# Fitting a helical minibinder to strands and loops

How can a helix cover a patch of largely hydrophobic strands while also satisfying the charged side chains and backbone groups of the loops around it? That is the problem posed by this site on a catechol 2,3-dioxygenase-like lactoylglutathione lyase family enzyme.

Target sequence: MNNSPIENKIGCVFIPVSDMRQAVEWYSRLLGQPVETISHEGQIYDLPMRGALGVILDSHKPVINSSQPICFFWIDELHQTRSFLAENNVEIVREIEDVRSVLTLTLRDPDGNLLTVCQRK

Starting minibinder, 80 residues: SSPRERRIQAAKDLAANHEISATMLLLRIIYLHFKYRDMERDGNGDPAEMERIEARIDVLHAKYLRTLELQAEAEAEAAQ

Backbone model:
């Protein structure tokens, strides 16, 4: 297969959500972004992210829960993050685990999607 | 653009590709680790399958560490 026009580069991941306004507020709070009080009637929302990989909230499709995390976010201090999650009533579905080069903590969003936060060792 | 500018941009592109590759490898490792722990918790996991999962994690982790080295090399090249 020579001459593929497909750039060998992942652009983004999608997080399925059922209520865009609720999801934008929830993810903005999770990621420390300003919580906007604007109406989001569109079915797509780009979360502001640093780095090469984008994150898009998508309300086009039904949410299908999985036992696998959709993605992970980097963090610097896992115990502080755990306290932040607990204080904000975020469901923790897997406690701190040592996964080779990282420590992980796994949480659930309002739609039942699993997300992991990772601290580099 | 100049040859130097093209070389620096190629190094930046390579570093970004390695960053994405390392991220995807780590996500696969986390998935397999959770699968292993669920089998352990259930107490009726097939020992042969659990051993294959551990071996797969070892392989992926070695690739992850190598990918991080390649990323760092590309980043150093881009900084020159």
């Amino acid at each position: 297969m020579n001459n593929s026009p497909i750039e060998n580069k992942i652009g983004c991941v999608f997080i399925p959500v059922s209520d865009m306004r609720q999801a934008v507020e929830w993810y903005s709070r999770l990621l420390g972004q300003p919580v906007e009080t604007i109406s989001h009637e569109g079915q797509i929302y780009d979360l502001p992210m640093r780095g090469a990989l984008g994150v898009i909230l998508d309300s086009h499709k039904p949410v299908i829960n999985s036992s696998q995390p959709i993605c992970f976010f980097w963090i610097d201090e896992l115990h502080q993050t755990r306290s932040f999650l607990a204080e904000n009533n975020v469901e923790i579905v897997r406690e701190i685990e040592d996964v080779r080069s990282v420590l992980t903590l796994t949480l659930r969003d309002p739609d039942g999607n699993l997300l992991t936060v990772c601290q580099r060792k | 653009s100049s040859p130097r500018e093209r070389r620096i941009q190629a190094a930046k592109d390579l570093a970004a590709n390695h960053e994405i590759s390392a991220t995807m490898l780590l996500l696969r490792i986390i998935y397999l680790h959770f699968k292993y722990r669920d089998m352990e918790r259930d107490g009726n996991g097939d020992p042969a399958e659990m051993e294959r999962i551990e071996a797969r994690i070892d392989v992926l982790h070695a690739k992850y560490l190598r990918t991080l080295e390649l990323q760092a090399e590309a980043e150093a090249e881009a900084a020159q």

Nothing here is measured: all structures and effects on binding are a model's predictions.

At the start, the binder's first helix lays Thr23, Leu26 and Leu27 against the target's Phe72, and its second helix meets the target loop bearing Arg100 and Ser101. Each variant makes one swap in the incumbent, the best binder so far, and is compared with it.

## Phe34 to Leu

What happens when Phe34, on the binder's first helix, becomes Leu? Predicted affinity falls. The ring rests against the target's Pro69, Arg94 and Glu97, whereas leucine reaches Pro69 and Arg94 but misses Glu97. Both side chains are hydrophobic, so the ring's greater breadth probably accounts for the difference.

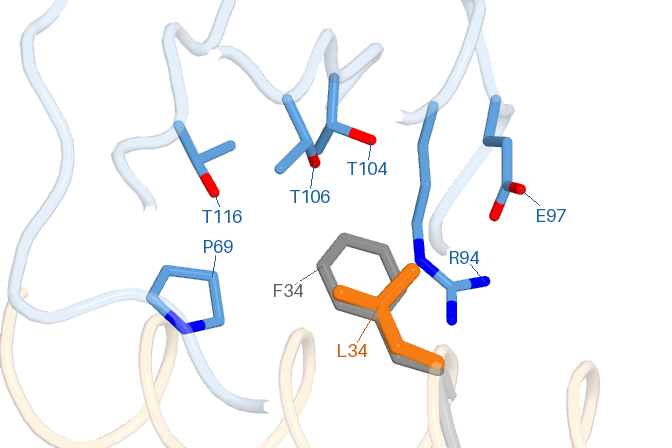
Phe34 to Leu, with the old side chain gray, the new one orange and target residues, including Pro69, Arg94 and Glu97, blue. Here and below, any dashes link polar atoms that lie close in one sampled model; the text goes by what most predictions agree on, which may be fewer bonds.

## Ile30 to Asn

How does the binder fare with Asn replacing Ile30, a turn earlier on that helix? It ranks far lower. Isoleucine sits against Thr104 on a target strand, and the asparagine variant cannot be placed reliably. An amide may pay to shed water here without finding hydrogen-bond partners in return.

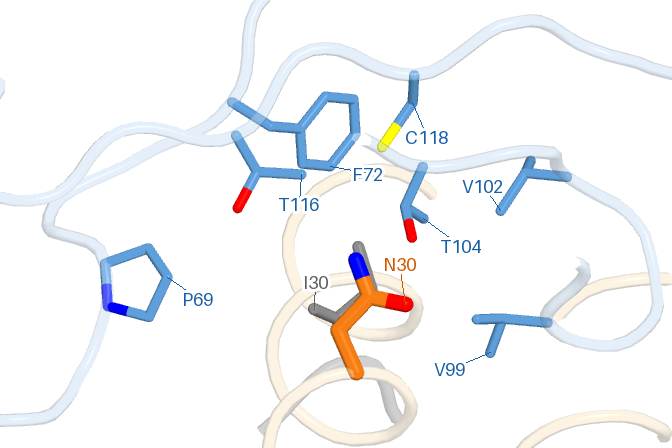
Ile30 to Asn among target residues including Phe72, Val99 and Thr104.

## Asp58 to Tyr

What follows from changing Asp58 to Tyr on the second helix? The swap is predicted to be deleterious. Aspartate forms a salt bridge with the target's Arg100, which tyrosine only grazes, and the binder's Met24 also loses contact with target Ile10. The missing charge pair is the likeliest cause.

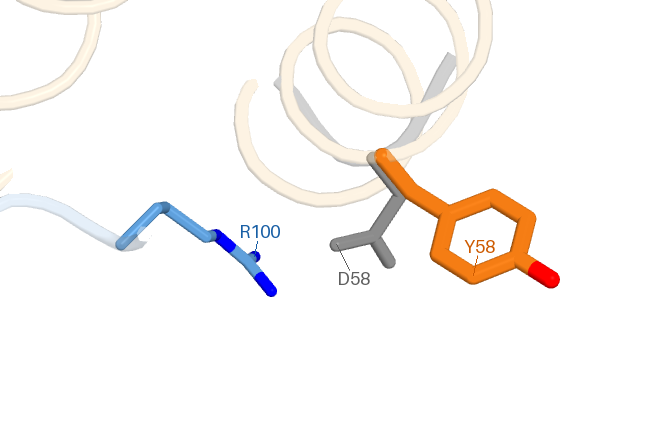
Asp58 to Tyr beside the target's Arg100.

## His61 to Phe

Does it matter if His61, also on the second helix, becomes Phe? The change is predicted to be neutral, and the incumbent stays. Histidine leans on target Arg100 and hydrogen-bonds to Ser101. Phenylalanine touches both without that bond, while the binder's Ile57 slips off Arg100. The ring's packing may offset what is lost.

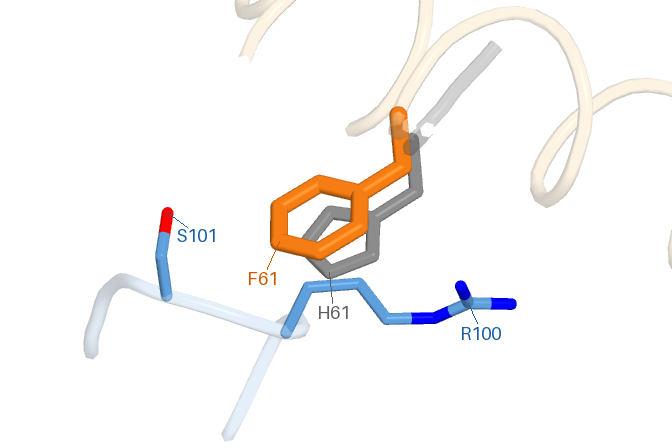
His61 to Phe with the target's Arg100 and Ser101.

## Ile30 to Arg

What does swapping Ile30 to Arg do? It brings a large predicted loss. Where isoleucine has a defined seat on target Thr104, arginine yields no trustworthy arrangement. A long, charged side chain is plausibly hard to accommodate among the mostly uncharged strand residues nearby.

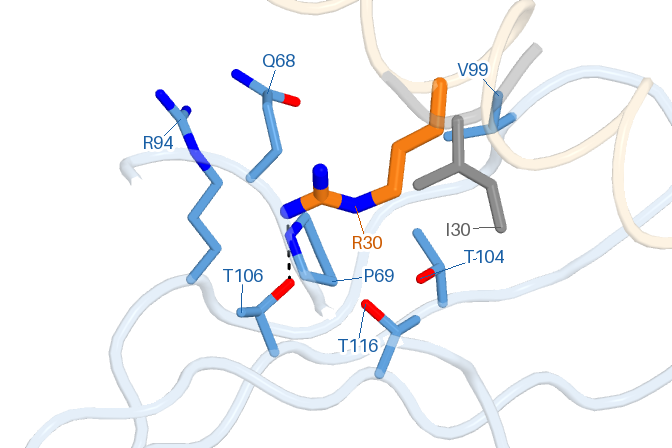
Ile30 to Arg with target residues including Pro69, Arg94 and Thr104.

## Leu65 to Tyr

Where does Leu65 to Tyr, farther along the second helix, place the design? The variant is inferior by the score. Either side chain merely brushes target Ser101. Elsewhere, binder Asn17 gains a hydrogen bond to the backbone of target Asn8, and binder Ile57 leaves target Arg100. These shifts do not clearly explain the result.

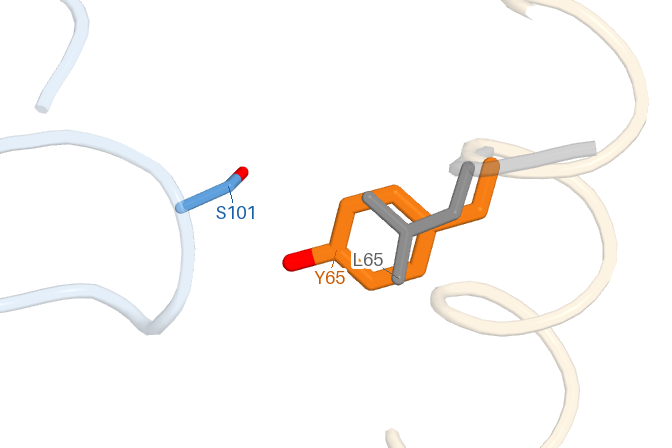
Leu65 to Tyr near the target's Ser101.

## Ile57 to Thr

How does the design respond to Ile57 to Thr on the second helix? It ranks about level, so the swap is not kept. Threonine, also branched but smaller and polar, preserves the packing against target Arg100. Binder Glu54 gains a salt bridge to that arginine, and the backbone of binder Phe34 a hydrogen bond to target Arg94. Added contacts need not raise predicted affinity.

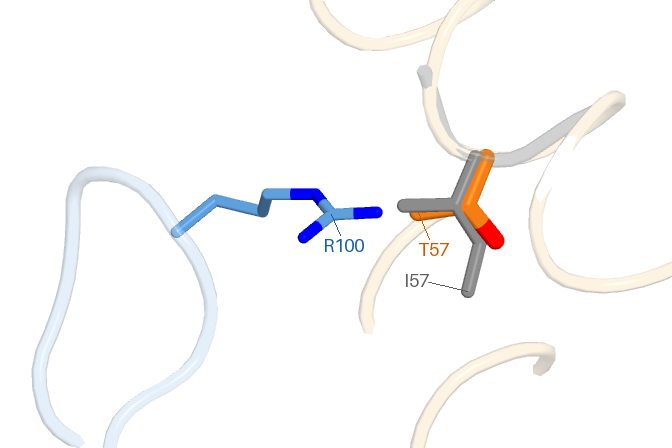
Ile57 to Thr beside the target's Arg100.

## Ile30 to Glu

What is the effect of Ile30 to Glu? Predicted affinity falls steeply. Isoleucine's contact with target Thr104 gives way to an uncertain placement of the binder. Since arginine also fares badly, the trouble probably lies in losing a fitted hydrocarbon group, whatever the sign of the new charge.

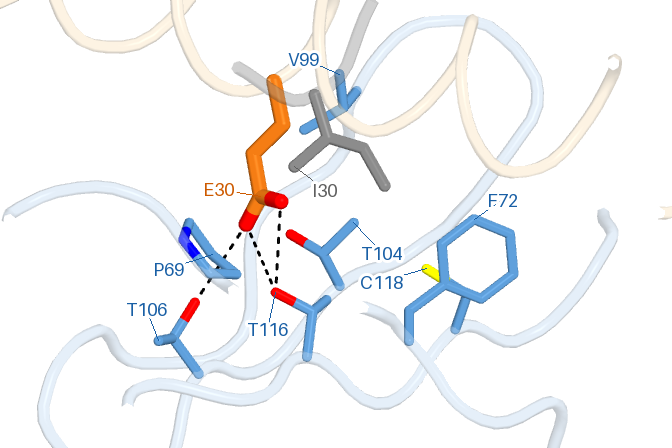
Ile30 to Glu among target residues including Phe72, Thr104 and Thr116.

## Ile30 to Asp

How does Ile30 to Asp, the shorter acid, compare with the incumbent? It is far inferior by the score. No dependable geometry emerges to replace the packing on target Thr104. Aspartate holds its charge close to the backbone and is a poor helix former, and either property could contribute.

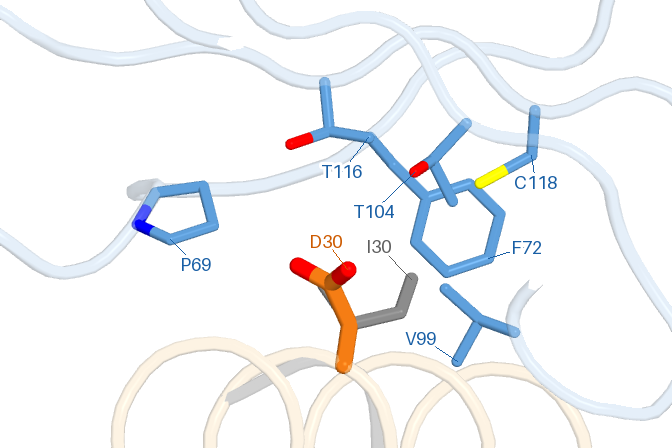
Ile30 to Asp, overlaid on the earlier design's pose, with target residues including Phe72, Val99 and Thr104.

## Tyr31 to Phe

What comes of Tyr31 to Phe, which removes a hydroxyl from the first helix? Predicted affinity is essentially unchanged, and tyrosine stays. Tyrosine lies against target Gln68; phenylalanine keeps that contact and adds Pro69, while binder Ile20 loses target Ala52. The hydroxyl appears to contribute little.

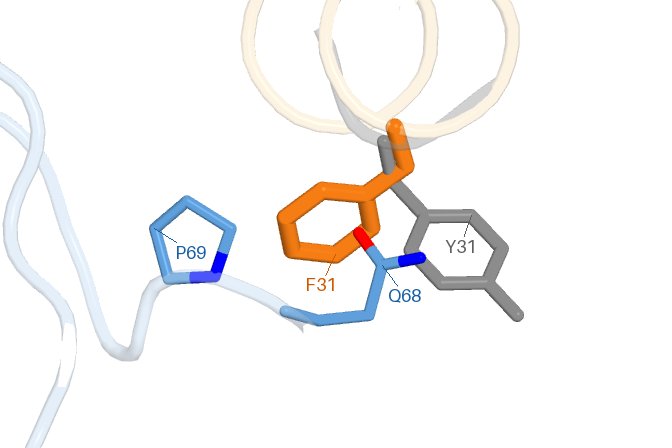
Tyr31 to Phe beside the target's Gln68 and Pro69.

## Leu27 to Ile

Does exchanging Leu27 for its isomer Ile make a difference? Yes, the variant ranks lower. Leucine nestles against the target's Cys71 and Phe72, but with isoleucine the modelled complex is too uncertain to assign contacts. Moving the branch nearer the first helix's backbone may spoil the fit.

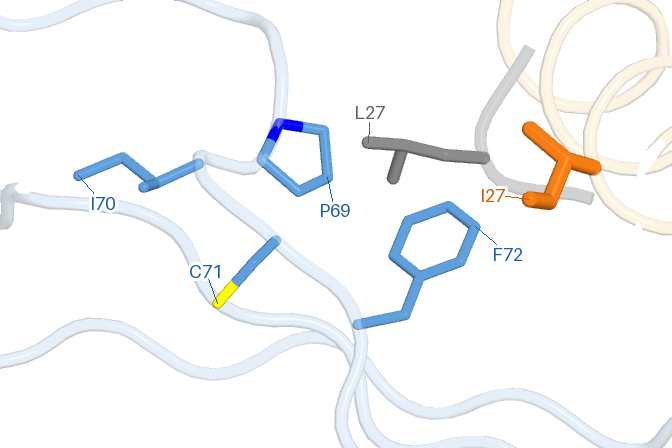
Leu27 to Ile with the target's Pro69, Ile70, Cys71 and Phe72.

## Ile29 to Val

What happens when Ile29, on the first helix, becomes Val? Predicted affinity rises, and this variant becomes the incumbent, carrying Val29 forward. Both residues make only glancing contact with target Val99. Valine is one carbon smaller, but the contacts do not reveal why it is preferred.

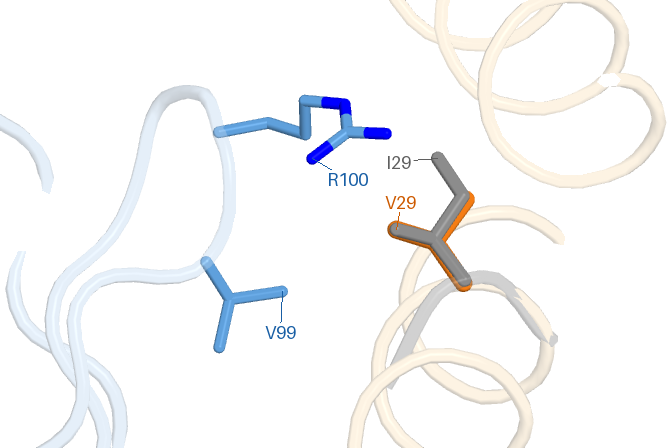
Ile29 to Val near the target's Val99 and Arg100.

## His61 to Met

How does His61 to Met affect the new incumbent? The result is a predicted loss. Methionine still lies along target Arg100 but gives up histidine's hydrogen bond to Ser101. Phenylalanine also lacks that bond yet is neutral in the earlier background, so what counts may be a ring that reaches both loop residues.

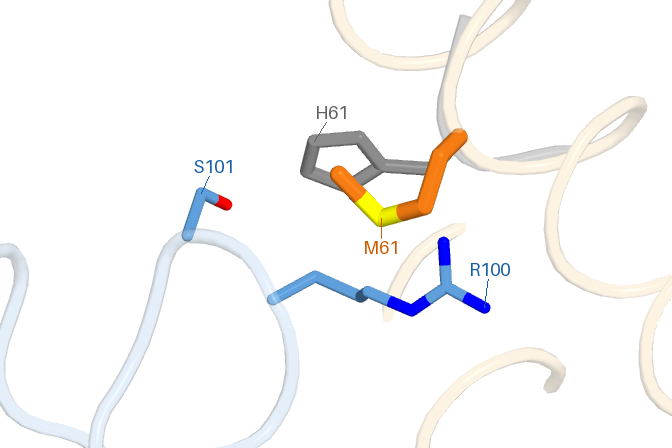
His61 to Met with the target's Arg100 and Ser101.

## Asp38 to Tyr

What does Asp38 to Tyr, late in the first helix, bring? It is predicted to be deleterious. The salt bridge to target Arg94 disappears, and tyrosine finds no lasting partner. Binder Phe34 also loses target Pro69. A new salt bridge between binder Arg37 and target Glu97 apparently cannot compensate.

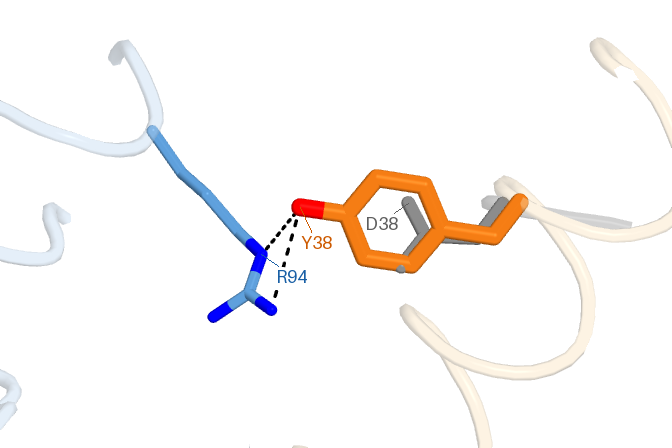
Asp38 to Tyr beside the target's Arg94.

## Ile30 to Val

Where does Ile30 to Val rank? Far lower than the incumbent. Valine keeps the contact with target Thr104 and adds Val99, and binder Arg37 pairs with target Glu97. However, the binder's Leu27, Phe34 and Ile57 lose their packing on the target's Cys71, Glu97 and Arg100, respectively. Hydrophobicity alone seems insufficient: isoleucine's exact shape may set how the whole binder sits.

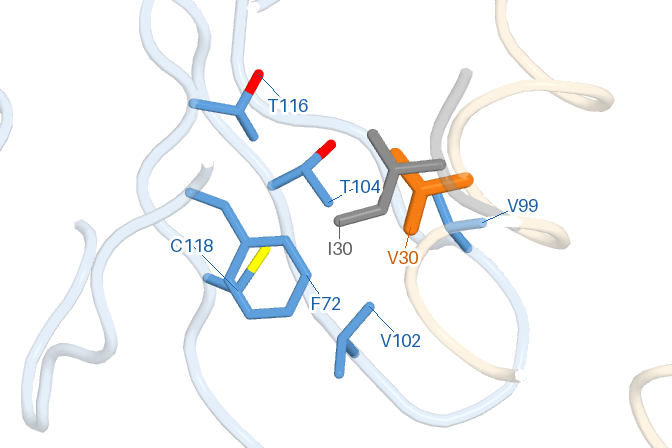
Ile30 to Val among target residues including Phe72, Val99 and Thr104.

## Arg37 to Thr

What results from Arg37 to Thr on the first helix? The swap is predicted to be neutral and is not carried forward. Arginine hardly meets target Arg94, whereas threonine hydrogen-bonds to it. Such a bond may be worth little if it only replaces bonds to water.

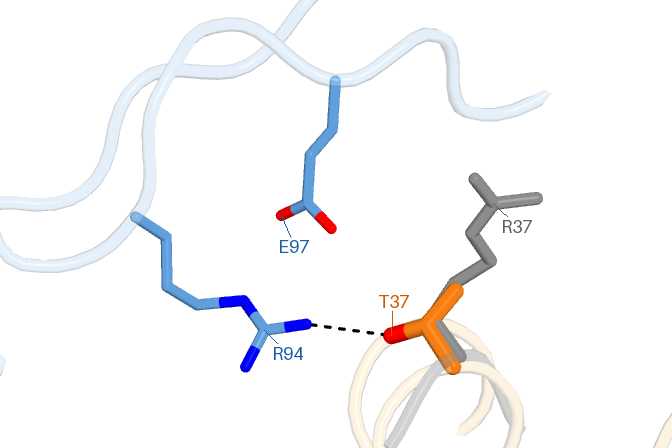
Arg37 to Thr with the target's Arg94 and Glu97.

## Tyr31 to Arg

How does the binder fare when Tyr31 becomes Arg? There is a large predicted gain, and the variant becomes the incumbent. Tyrosine simply rests on target Gln68. Arginine packs along Gln68 and Pro69, hydrogen-bonds to the target backbone at Pro69 and Ile70, and bonds to Gln68 through its own backbone. Binder Met24 loses target Ile10 in the process.

Phenylalanine also reaches Pro69 without benefit, which points to the hydrogen bonds as the likely source of the gain. Arginine's long chain ends in donors well suited to a loop's carbonyl oxygens.

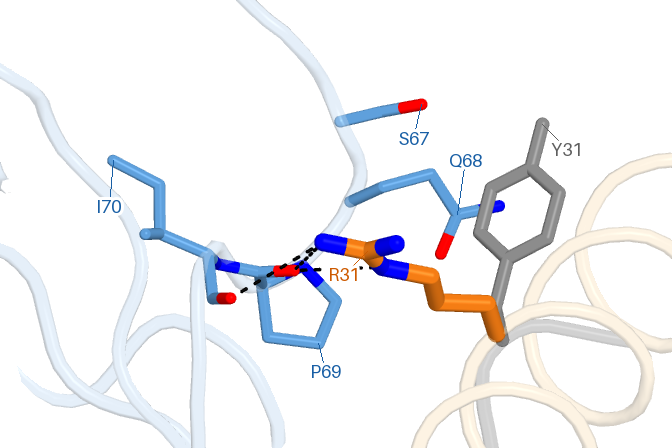
Tyr31 to Arg with the target's Ser67, Gln68, Pro69 and Ile70.

## What this target wants from a binder

The best design overall combines Ile29 to Val with Tyr31 to Arg. It ranks far higher than the start, and its interface is predicted with confidence.

Final sequence: SSPRERRIQAAKDLAANHEISATMLLLRVIRLHFKYRDMERDGNGDPAEMERIEARIDVLHAKYLRTLELQAEAEAEAAQ

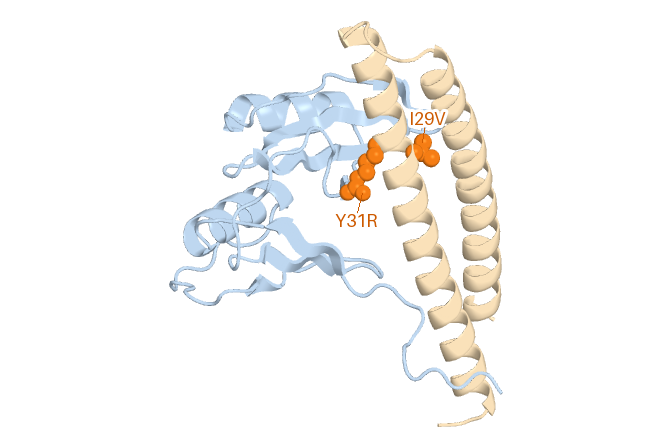
The whole final complex, with the target pale blue, the binder pale orange and side chains that differ from the start as orange spheres.

The predictions favor a closely fitted, mostly hydrophobic face on the first helix. Binder Ile30 lies on the target's Phe72 and Thr104 in the final design, and every replacement tried, even valine, is strongly disfavored. Beside it, leucine is preferred to isoleucine at 27, and phenylalanine to leucine at 34. Binder Ile20, Thr23 and Leu26 extend this face, though no swap tests them.

Around that core, the predictions favor side chains matched to the target's loops: arginine at binder position 31 to bond with the backbone of Pro69 and Ile70, aspartates at 38 and 58 to pair with Arg94 and Arg100, and a ring at 61 to span Arg100 and Ser101. Valine is favored at 29 for reasons that remain unclear, and positions 37 and 57 tolerate threonine. The changes to avoid are polar, charged or smaller residues at 30, tyrosine at 38, 58 or 65, and methionine at 61.